User: The target is a bacterial HigA family protein: MKMHNPPHVGEIINETLIESNLDIATCANMLNAELSFTQQLVNGQININAELAEKLSRRLGSSPNFWLNIQNNHIKNLTE

The starting minibinder is: EEEEEEDAELAALLQGFSVDDLREALIFYINLLINIIKKAKTSKADRKDVLKRIKRVLRRILRVFRRFVEALRKELQQ

This is the structural model for those sequences.
């Protein structure tokens, strides 16, 4: 059985941190955010806005649209 | 096979990406590959594990590239 829902943007952030050898505390500093907020983000419990997408693009790469589009794809499929 | 599952997961991730978005995704995964290689050179990580991670990211690069070409073709056929 195949069930392939788009991942929450936090899953992609977490994968990027792991492959880049960065921990959650470093990520929080990169985003100028509280540790608890950053934990919730990578756990898929909160969403990003344009400002946070900009920070992600500067610190983790790609573009703000990359991060936002991942989130939008996830949100579009939540009713599943 | 595991390749089919990974393809489906990547397709879901990239759903609706424009040509520009796919270009940025391609650059992102190329940079991630570079980081994995740099880390492997500076750490004493297990060689088999490093190769597995490299192969996984390379497959993502190729699949993103394929989707980029497909999207570009649609744009050019207008």
């Amino acid at each position: 059985m195949k069930m392939h829902n788009p991942p929450h943007v936090g899953e992609i952030i977490n994968e990027t941190l792991i492959e880049s050898n960065l921990d959650i505390a470093t990520c929080a500093n990169m985003l100028n955010a509280e540790l608890s907020f950053t934990q919730q983000l990578v756990n898929g419990q909160i969403n990003i806005n344009a400002e946070l997408a900009e920070k992600l693009s500067r610190r983790l790469g790609s573009s703000p649209n990359f991060w936002l589009n991942i989130q939008n794809n996830h949100i579009k499929n939540l009713t599943e | 096979e595991e390749e089919e599952e990974e393809d489906a997961e990547l397709a879901a991730l990239l759903q609706g990406f424009s040509v520009d978005d796919l270009r940025e995704a391609l650059i992102f995964y190329i940079n991630l590959l570079i980081n994995i290689i740099k880390k492997a050179k500076t750490s004493k990580a297990d060689r088999k594990d490093v190769l597995k991670r490299i192969k996984r990211v390379l497959r993502r690069i190729l699949r993103v590239f394929r989707r980029f070409v497909e999207a570009l073709r649609k744009e050019l056929q207008q």

Where do they meet?

Model: The binder's three helices cover a nonpolar patch including the target's Pro7, Ile12, Phe66, Trp67 and Ile70, bordered by its Glu15, Glu19, Asn69 and Asn73. All structures and outcomes here are computed, with no measurements behind them.

User: Binder Asp21, in helix 2, hydrogen-bonds to target Asn69. How does D21Y fare against the start?

Model: About equally in the predictions, so the start stays. Tyr21 rests against Asn69, perhaps making up for the lost hydrogen bond.

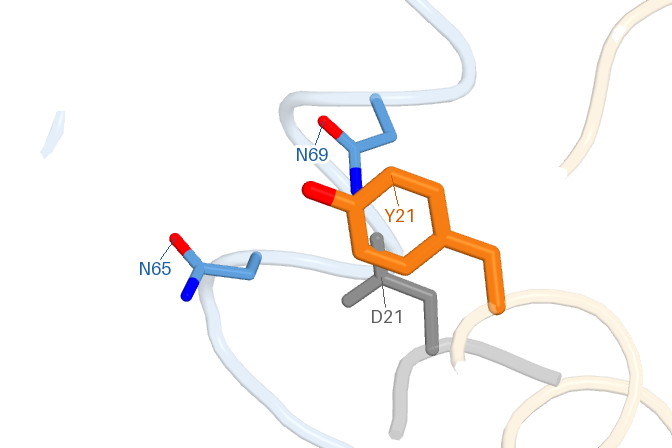
D21Y beside target Asn65 and Asn69, with the old side chain gray, the new orange and target residues blue. In every panel, a dashed line is a polar contact in that particular model; only those that persist from model to model count as bonds in the text.

User: Binder Ala8 has no steady contact, loop residue Phe17 lies against target Phe66 and Asn69, and binder Lys39 grazes target Asn21. Does A8K+F17G+K39M weaken binding?

Model: Yes, predicted binding is weaker, with no reliable pose. Glycine may loosen the loop and remove packing, but its effect isn't isolated.

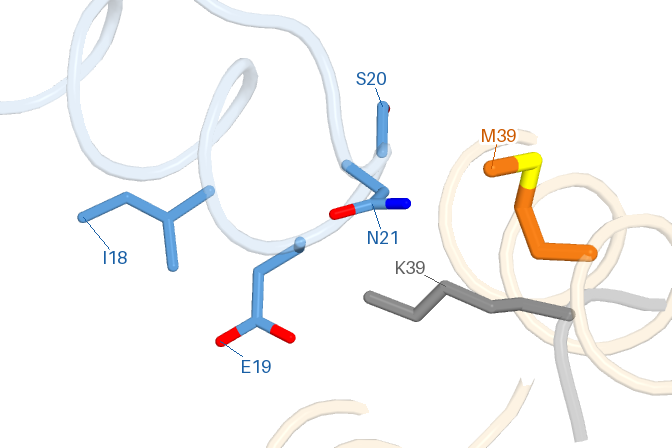
K39M near target Ser20 and Asn21.

User: Binder Glu5, in helix 1, has no lasting contact. After E5R, is binding more or less avid?

Model: Apparently neither; modelled binding looks unchanged. Arg5 also finds no steady partner, which may be why reversing the charge matters little.

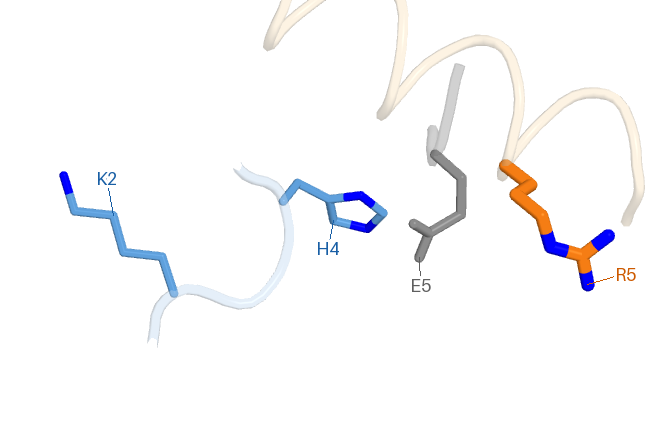
E5R near target Lys2 and His4.

User: How does E5A+R53Q compare, changing Glu5 again along with binder Arg53, which brushes target Glu19 from helix 3?

Model: It is predicted to fare about equally. Gln53 nestles against Glu19 and hydrogen-bonds to its backbone, without evident benefit.

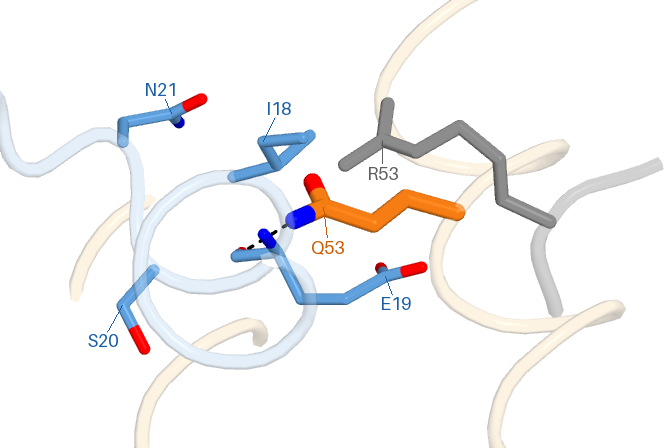
R53Q near target Glu19 and Ser20.

User: Binder Leu22, in helix 2, makes no steady target contact. Does L22Q weaken binding?

Model: No, predicted binding is far stronger, making this the best design so far. Gln22 has no steady contact either, but binder Asp21 gains a hydrogen bond to target Asn65, while binder Arg53 and Val57 settle against target Glu19. The helices may shift subtly, though the contacts don't really explain so large a gain.

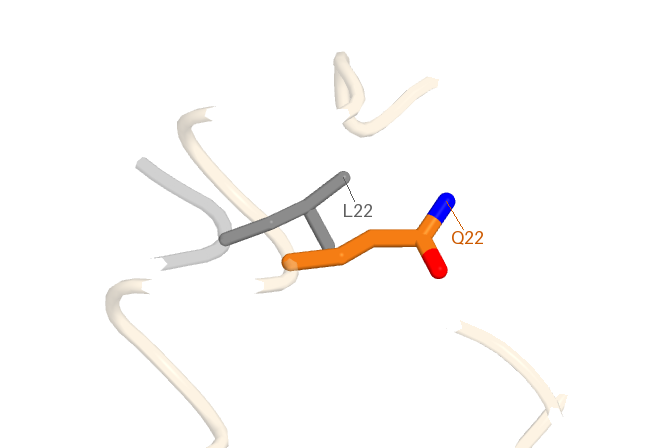
L22Q, with no target residue close enough to draw.

User: In that design, binder Asp21 bonds to target Asn65 and Asn69, while Phe28, in binder helix 2, nestles among target Thr16, Gly61, Ser62, Phe66 and Trp67. Is binding tighter or looser after D21N+F28L?

Model: Far looser, as computed. Asn21 keeps only the Asn69 bond, and Leu28 only the Phe66 contact. Leucine probably underfills the pocket, though either mutation could contribute.

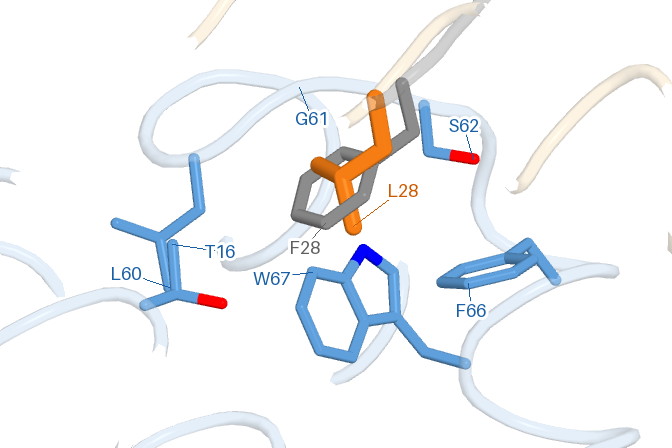
F28L among target Thr16, Phe66 and Trp67.

User: Binder Lys39 bonds to the target's Ser20 backbone, and binder Val57 touches target Glu19. Changing these and Asp21, how does D21T+K39Q+V57T fare?

Model: About equally by prediction, so it isn't kept. Thr21 still bonds to Asn69 and Gln39 to Ser20, while Thr57 only grazes Glu19. A new salt bridge from binder Arg60 to Glu19 may compensate.

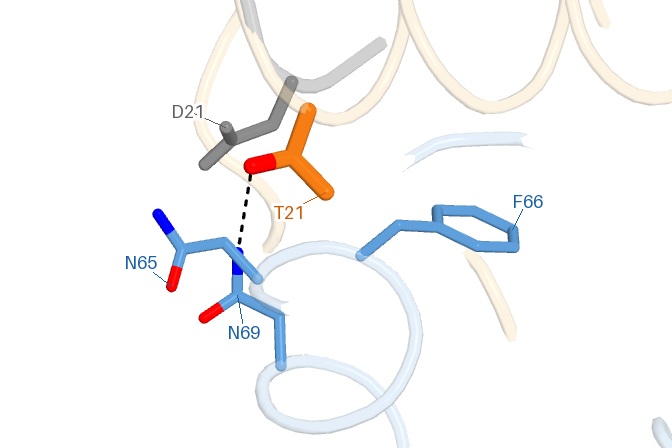
D21T near target Asn65, Phe66 and Asn69.

User: Binder Phe17 touches target Asn69, binder Phe28 fills its pocket, and binder Arg56 forms a salt bridge with target Glu19. Does F17Y+F28L+R56E weaken binding?

Model: Yes, greatly, in the predictions, and no dependable pose emerges. Glu56 may repel Glu19, compounding the loss of the ring at 28.

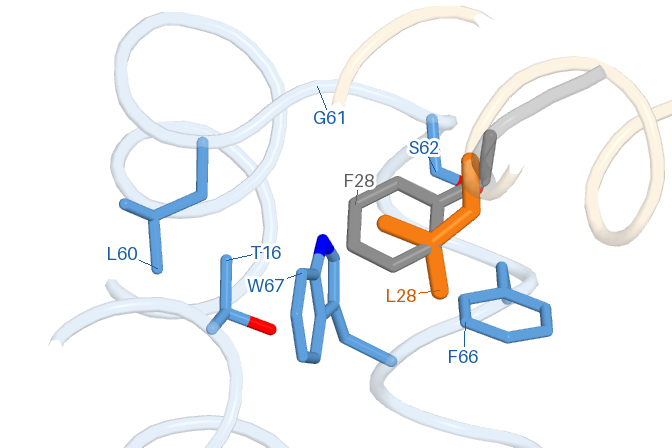
F28L beside target Ser62, Phe66 and Trp67.

User: In binder helix 1, Ala12 skims target Asn5, Pro6, Pro7 and Asn73, while Leu13 contacts target Pro7, Ile12, Ile70 and Asn73. With Phe17 also changed, does A12W+L13W+F17V bind more or less avidly?

Model: Far less avidly, the predictions suggest, with no trustworthy placement. The bulky tryptophans may crowd a surface suited to smaller side chains.

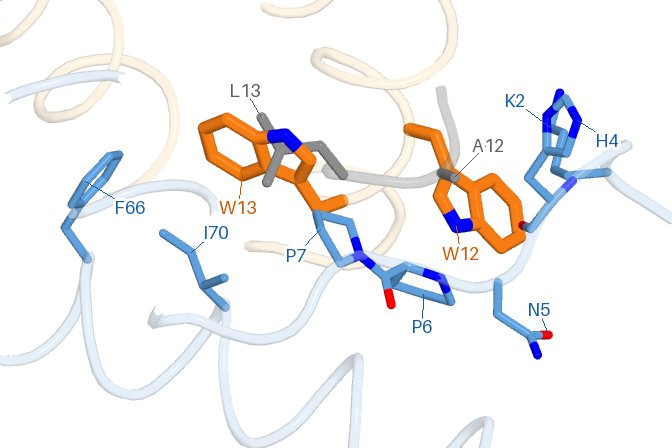
L13W and A12W near target Pro6, Pro7 and Ile70.

User: Binder Glu24 hydrogen-bonds to target Ser63, a helical turn from the binder's pocket-filling Phe28. How does E24Q+F28L fare?

Model: Far worse, as modelled. Gln24 contacts target Ser62, Ser63 and Phe66, but Leu28 retains only target Phe66 and Trp67. Poorer pocket filling is again a plausible cause.

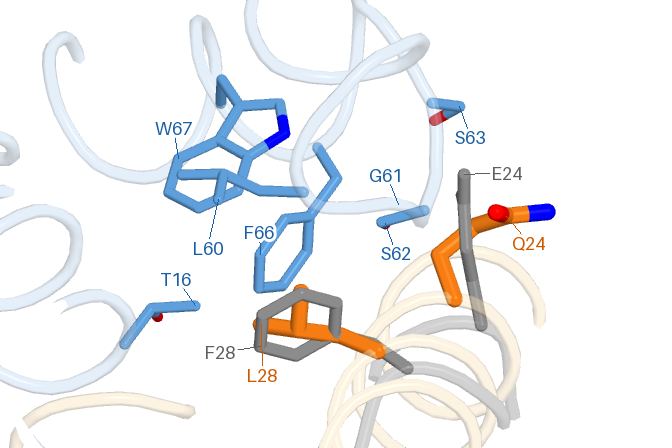
F28L and E24Q near target Ser63, Phe66 and Trp67.

User: Does R56Y, replacing the helix 3 arginine paired with target Glu19, make a weaker binder?

Model: Yes, a far weaker one by prediction. Tyr56 merely brushes target Glu15, and several hydrogen bonds elsewhere disappear. This acidic edge appears to need the positive charge that tyrosine lacks.

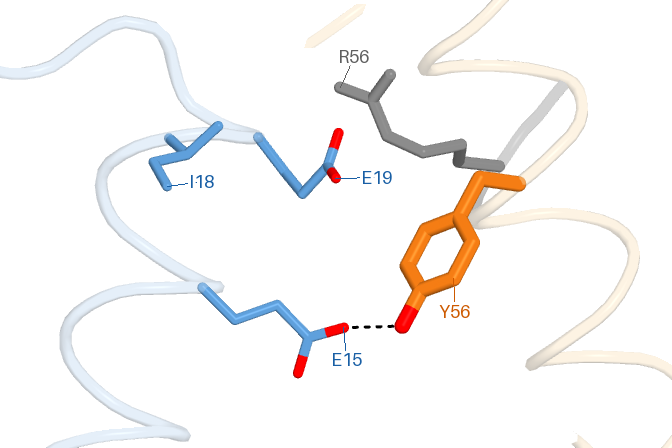
R56Y near target Glu15 and Glu19.

User: F17L+F28Y changes the loop residue against target Asn69 and the pocket ring. Is binding more or less avid?

Model: Less avid, as computed. Leu17 scarcely reaches Asn69. Tyr28 hydrogen-bonds to the target's Thr16 and Ile12 backbone but leaves target Phe66, so its hydroxyl may pull the ring out of position.

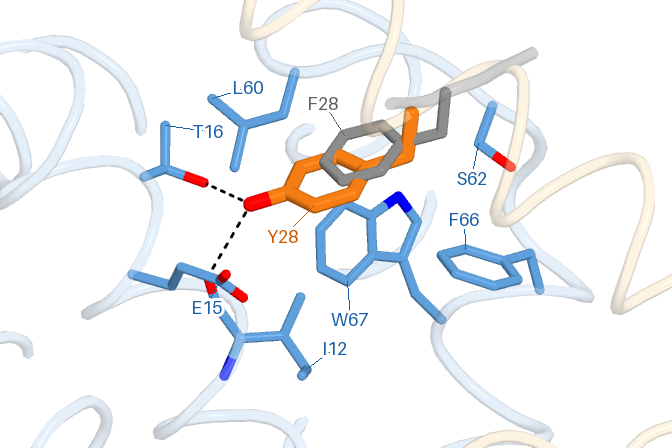
F28Y among target Ile12, Thr16 and Trp67.

User: Binder Arg53 touches target Glu19 and bonds to its backbone. How does F17I+R53N fare, again altering the loop's contact with target Asn69?

Model: Worse, in the predictions. Asn53 preserves arginine's contacts, but Ile17 moves to target Asn73, and binder Phe28 loses target Phe66. The branched loop residue may disturb the fit.

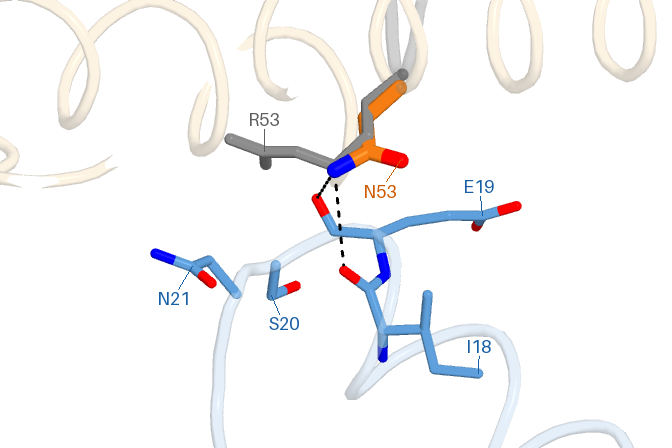
R53N near target Glu19 and Ser20.

User: Binder Val57, in helix 3, rests against target Glu19. Does V57T alone weaken binding?

Model: Yes, predicted binding is far weaker. The more polar Thr57 hardly reaches Glu19, and binder Asp21 loses its bond to target Asn65. Yet V57T is tolerated alongside D21T+K39Q, so its cost seems to depend on context.

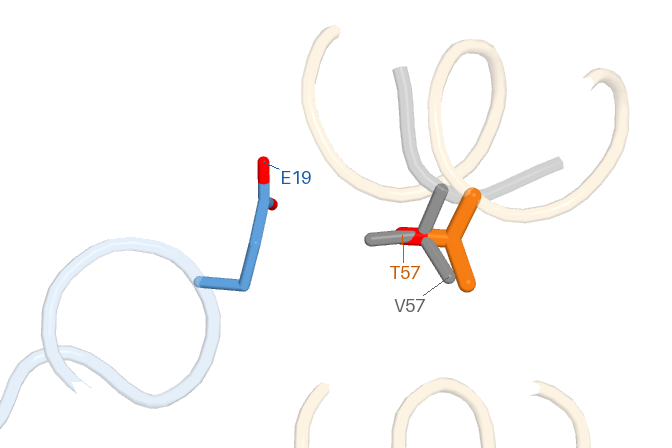
V57T beside target Glu19.

User: Binder Glu9, in helix 1, has no steady partner, while binder Phe17 and Asp21 meet target Asn69, the latter also Asn65. Is binding tighter or looser after E9R+F17L+D21T?

Model: Tighter, as modelled, and these join L22Q in the best design so far. Arg9 forms salt bridges with target Glu11 and Glu15, Leu17 lies against target Asn69 and Asn73, and Thr21 bonds to Asn69. Complementary charge plausibly helps, but no single mutation can take the credit.

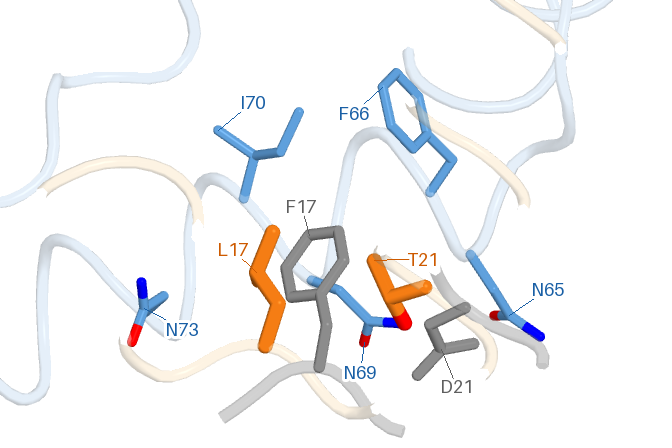
F17L and D21T near target Asn69 and Asn73.

User: Binder Phe28 still spans the pocket from target Thr16 to Trp67. How does F28V compare with this new best?

Model: It is predicted to fare far worse. Val28 reaches only target Phe66 and Trp67, and binder Arg9 loses its salt bridges. As a lone mutation, it suggests directly that the pocket needs a larger side chain.

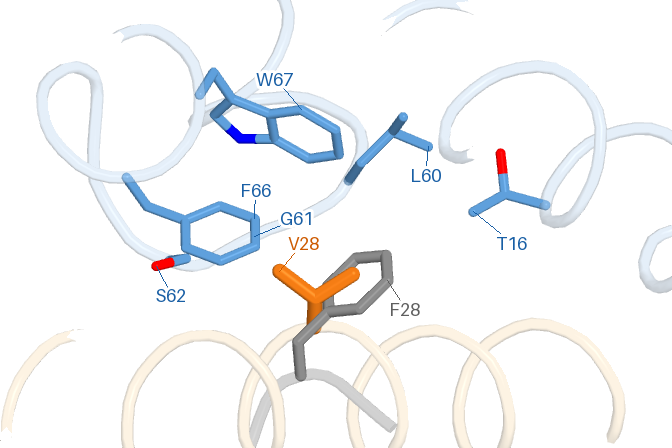
F28V among target Thr16, Phe66 and Trp67.

User: Binder Lys39 and Arg53 bond to the backbone of target Ser20 and Glu19, respectively. Does K39M+R53L weaken binding?

Model: No, it is expected to strengthen it, and both mutations carry forward. Met39 rests on Ser20 and Leu53 on Glu19. Nonpolar contact may suit this rim better than hydrogen bonds that compete with water.

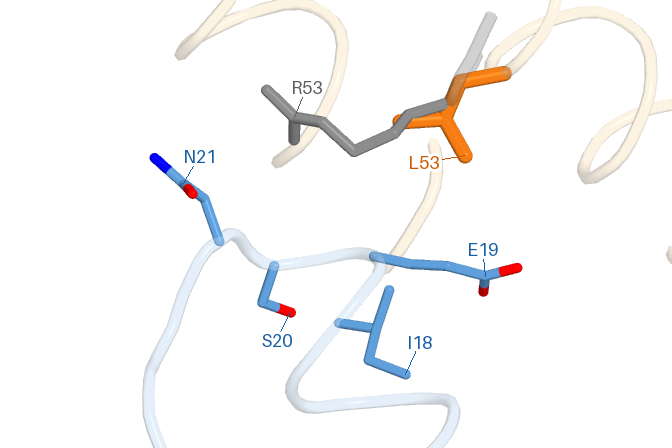
R53L near target Glu19 and Ser20.

User: Now binder Ala12 touches target His4, binder Val57 grazes target Glu19, and binder Arg60 pairs with target Glu15 and Glu19. Does A12W+V57H+R60M bind more or less avidly?

Model: Far less avidly by prediction, with no credible pose. Lost salt bridges and added bulk could both contribute.

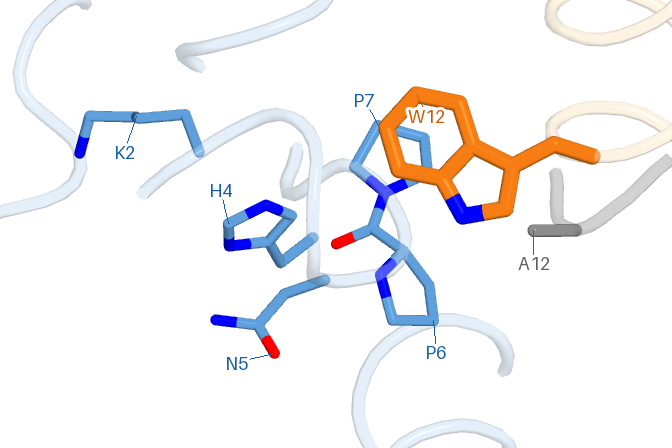
A12W near target His4, Pro6 and Pro7.

User: Which design is best overall?

Model: The one carrying E9R+F17L+D21T+L22Q+K39M+R53L, predicted to bind far better than the start, with a confidently modelled interface: EEEEEEDARLAALLQGLSVDTQREALIFYINLLINIIKMAKTSKADRKDVLKLIKRVLRRILRVFRRFVEALRKELQQ

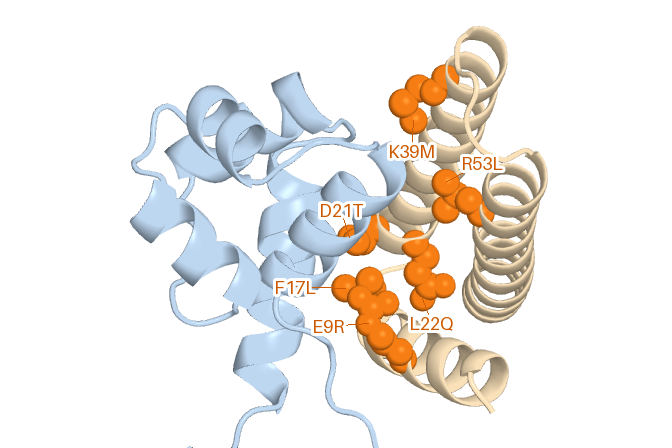
The final complex, with the target pale blue, the binder pale orange and mutated side chains as orange spheres.

User: What does this target want from a binder?

Model: The predictions favor a nonpolar center, with binder Phe28 in the pocket of target Thr16, Phe66 and Trp67, and binder Leu13 against target Pro7, Ile12 and Ile70. Beside it, they favor binder arginines at 9, 56 and 60 facing target Glu11, Glu15 and Glu19. Binder Leu17 and hydrogen-bonding Thr21 suit the target's asparagines, and binder Met39 and Leu53 suit the rim, though these gains come in groups. Binder Gln22 appears to help indirectly.

They disfavor smaller side chains at 28, losing the charge at 56, and V57T alone. Designs with tryptophan at 12 or 13, glycine at 17 or tyrosine at 28 also fall behind, although each carries other mutations.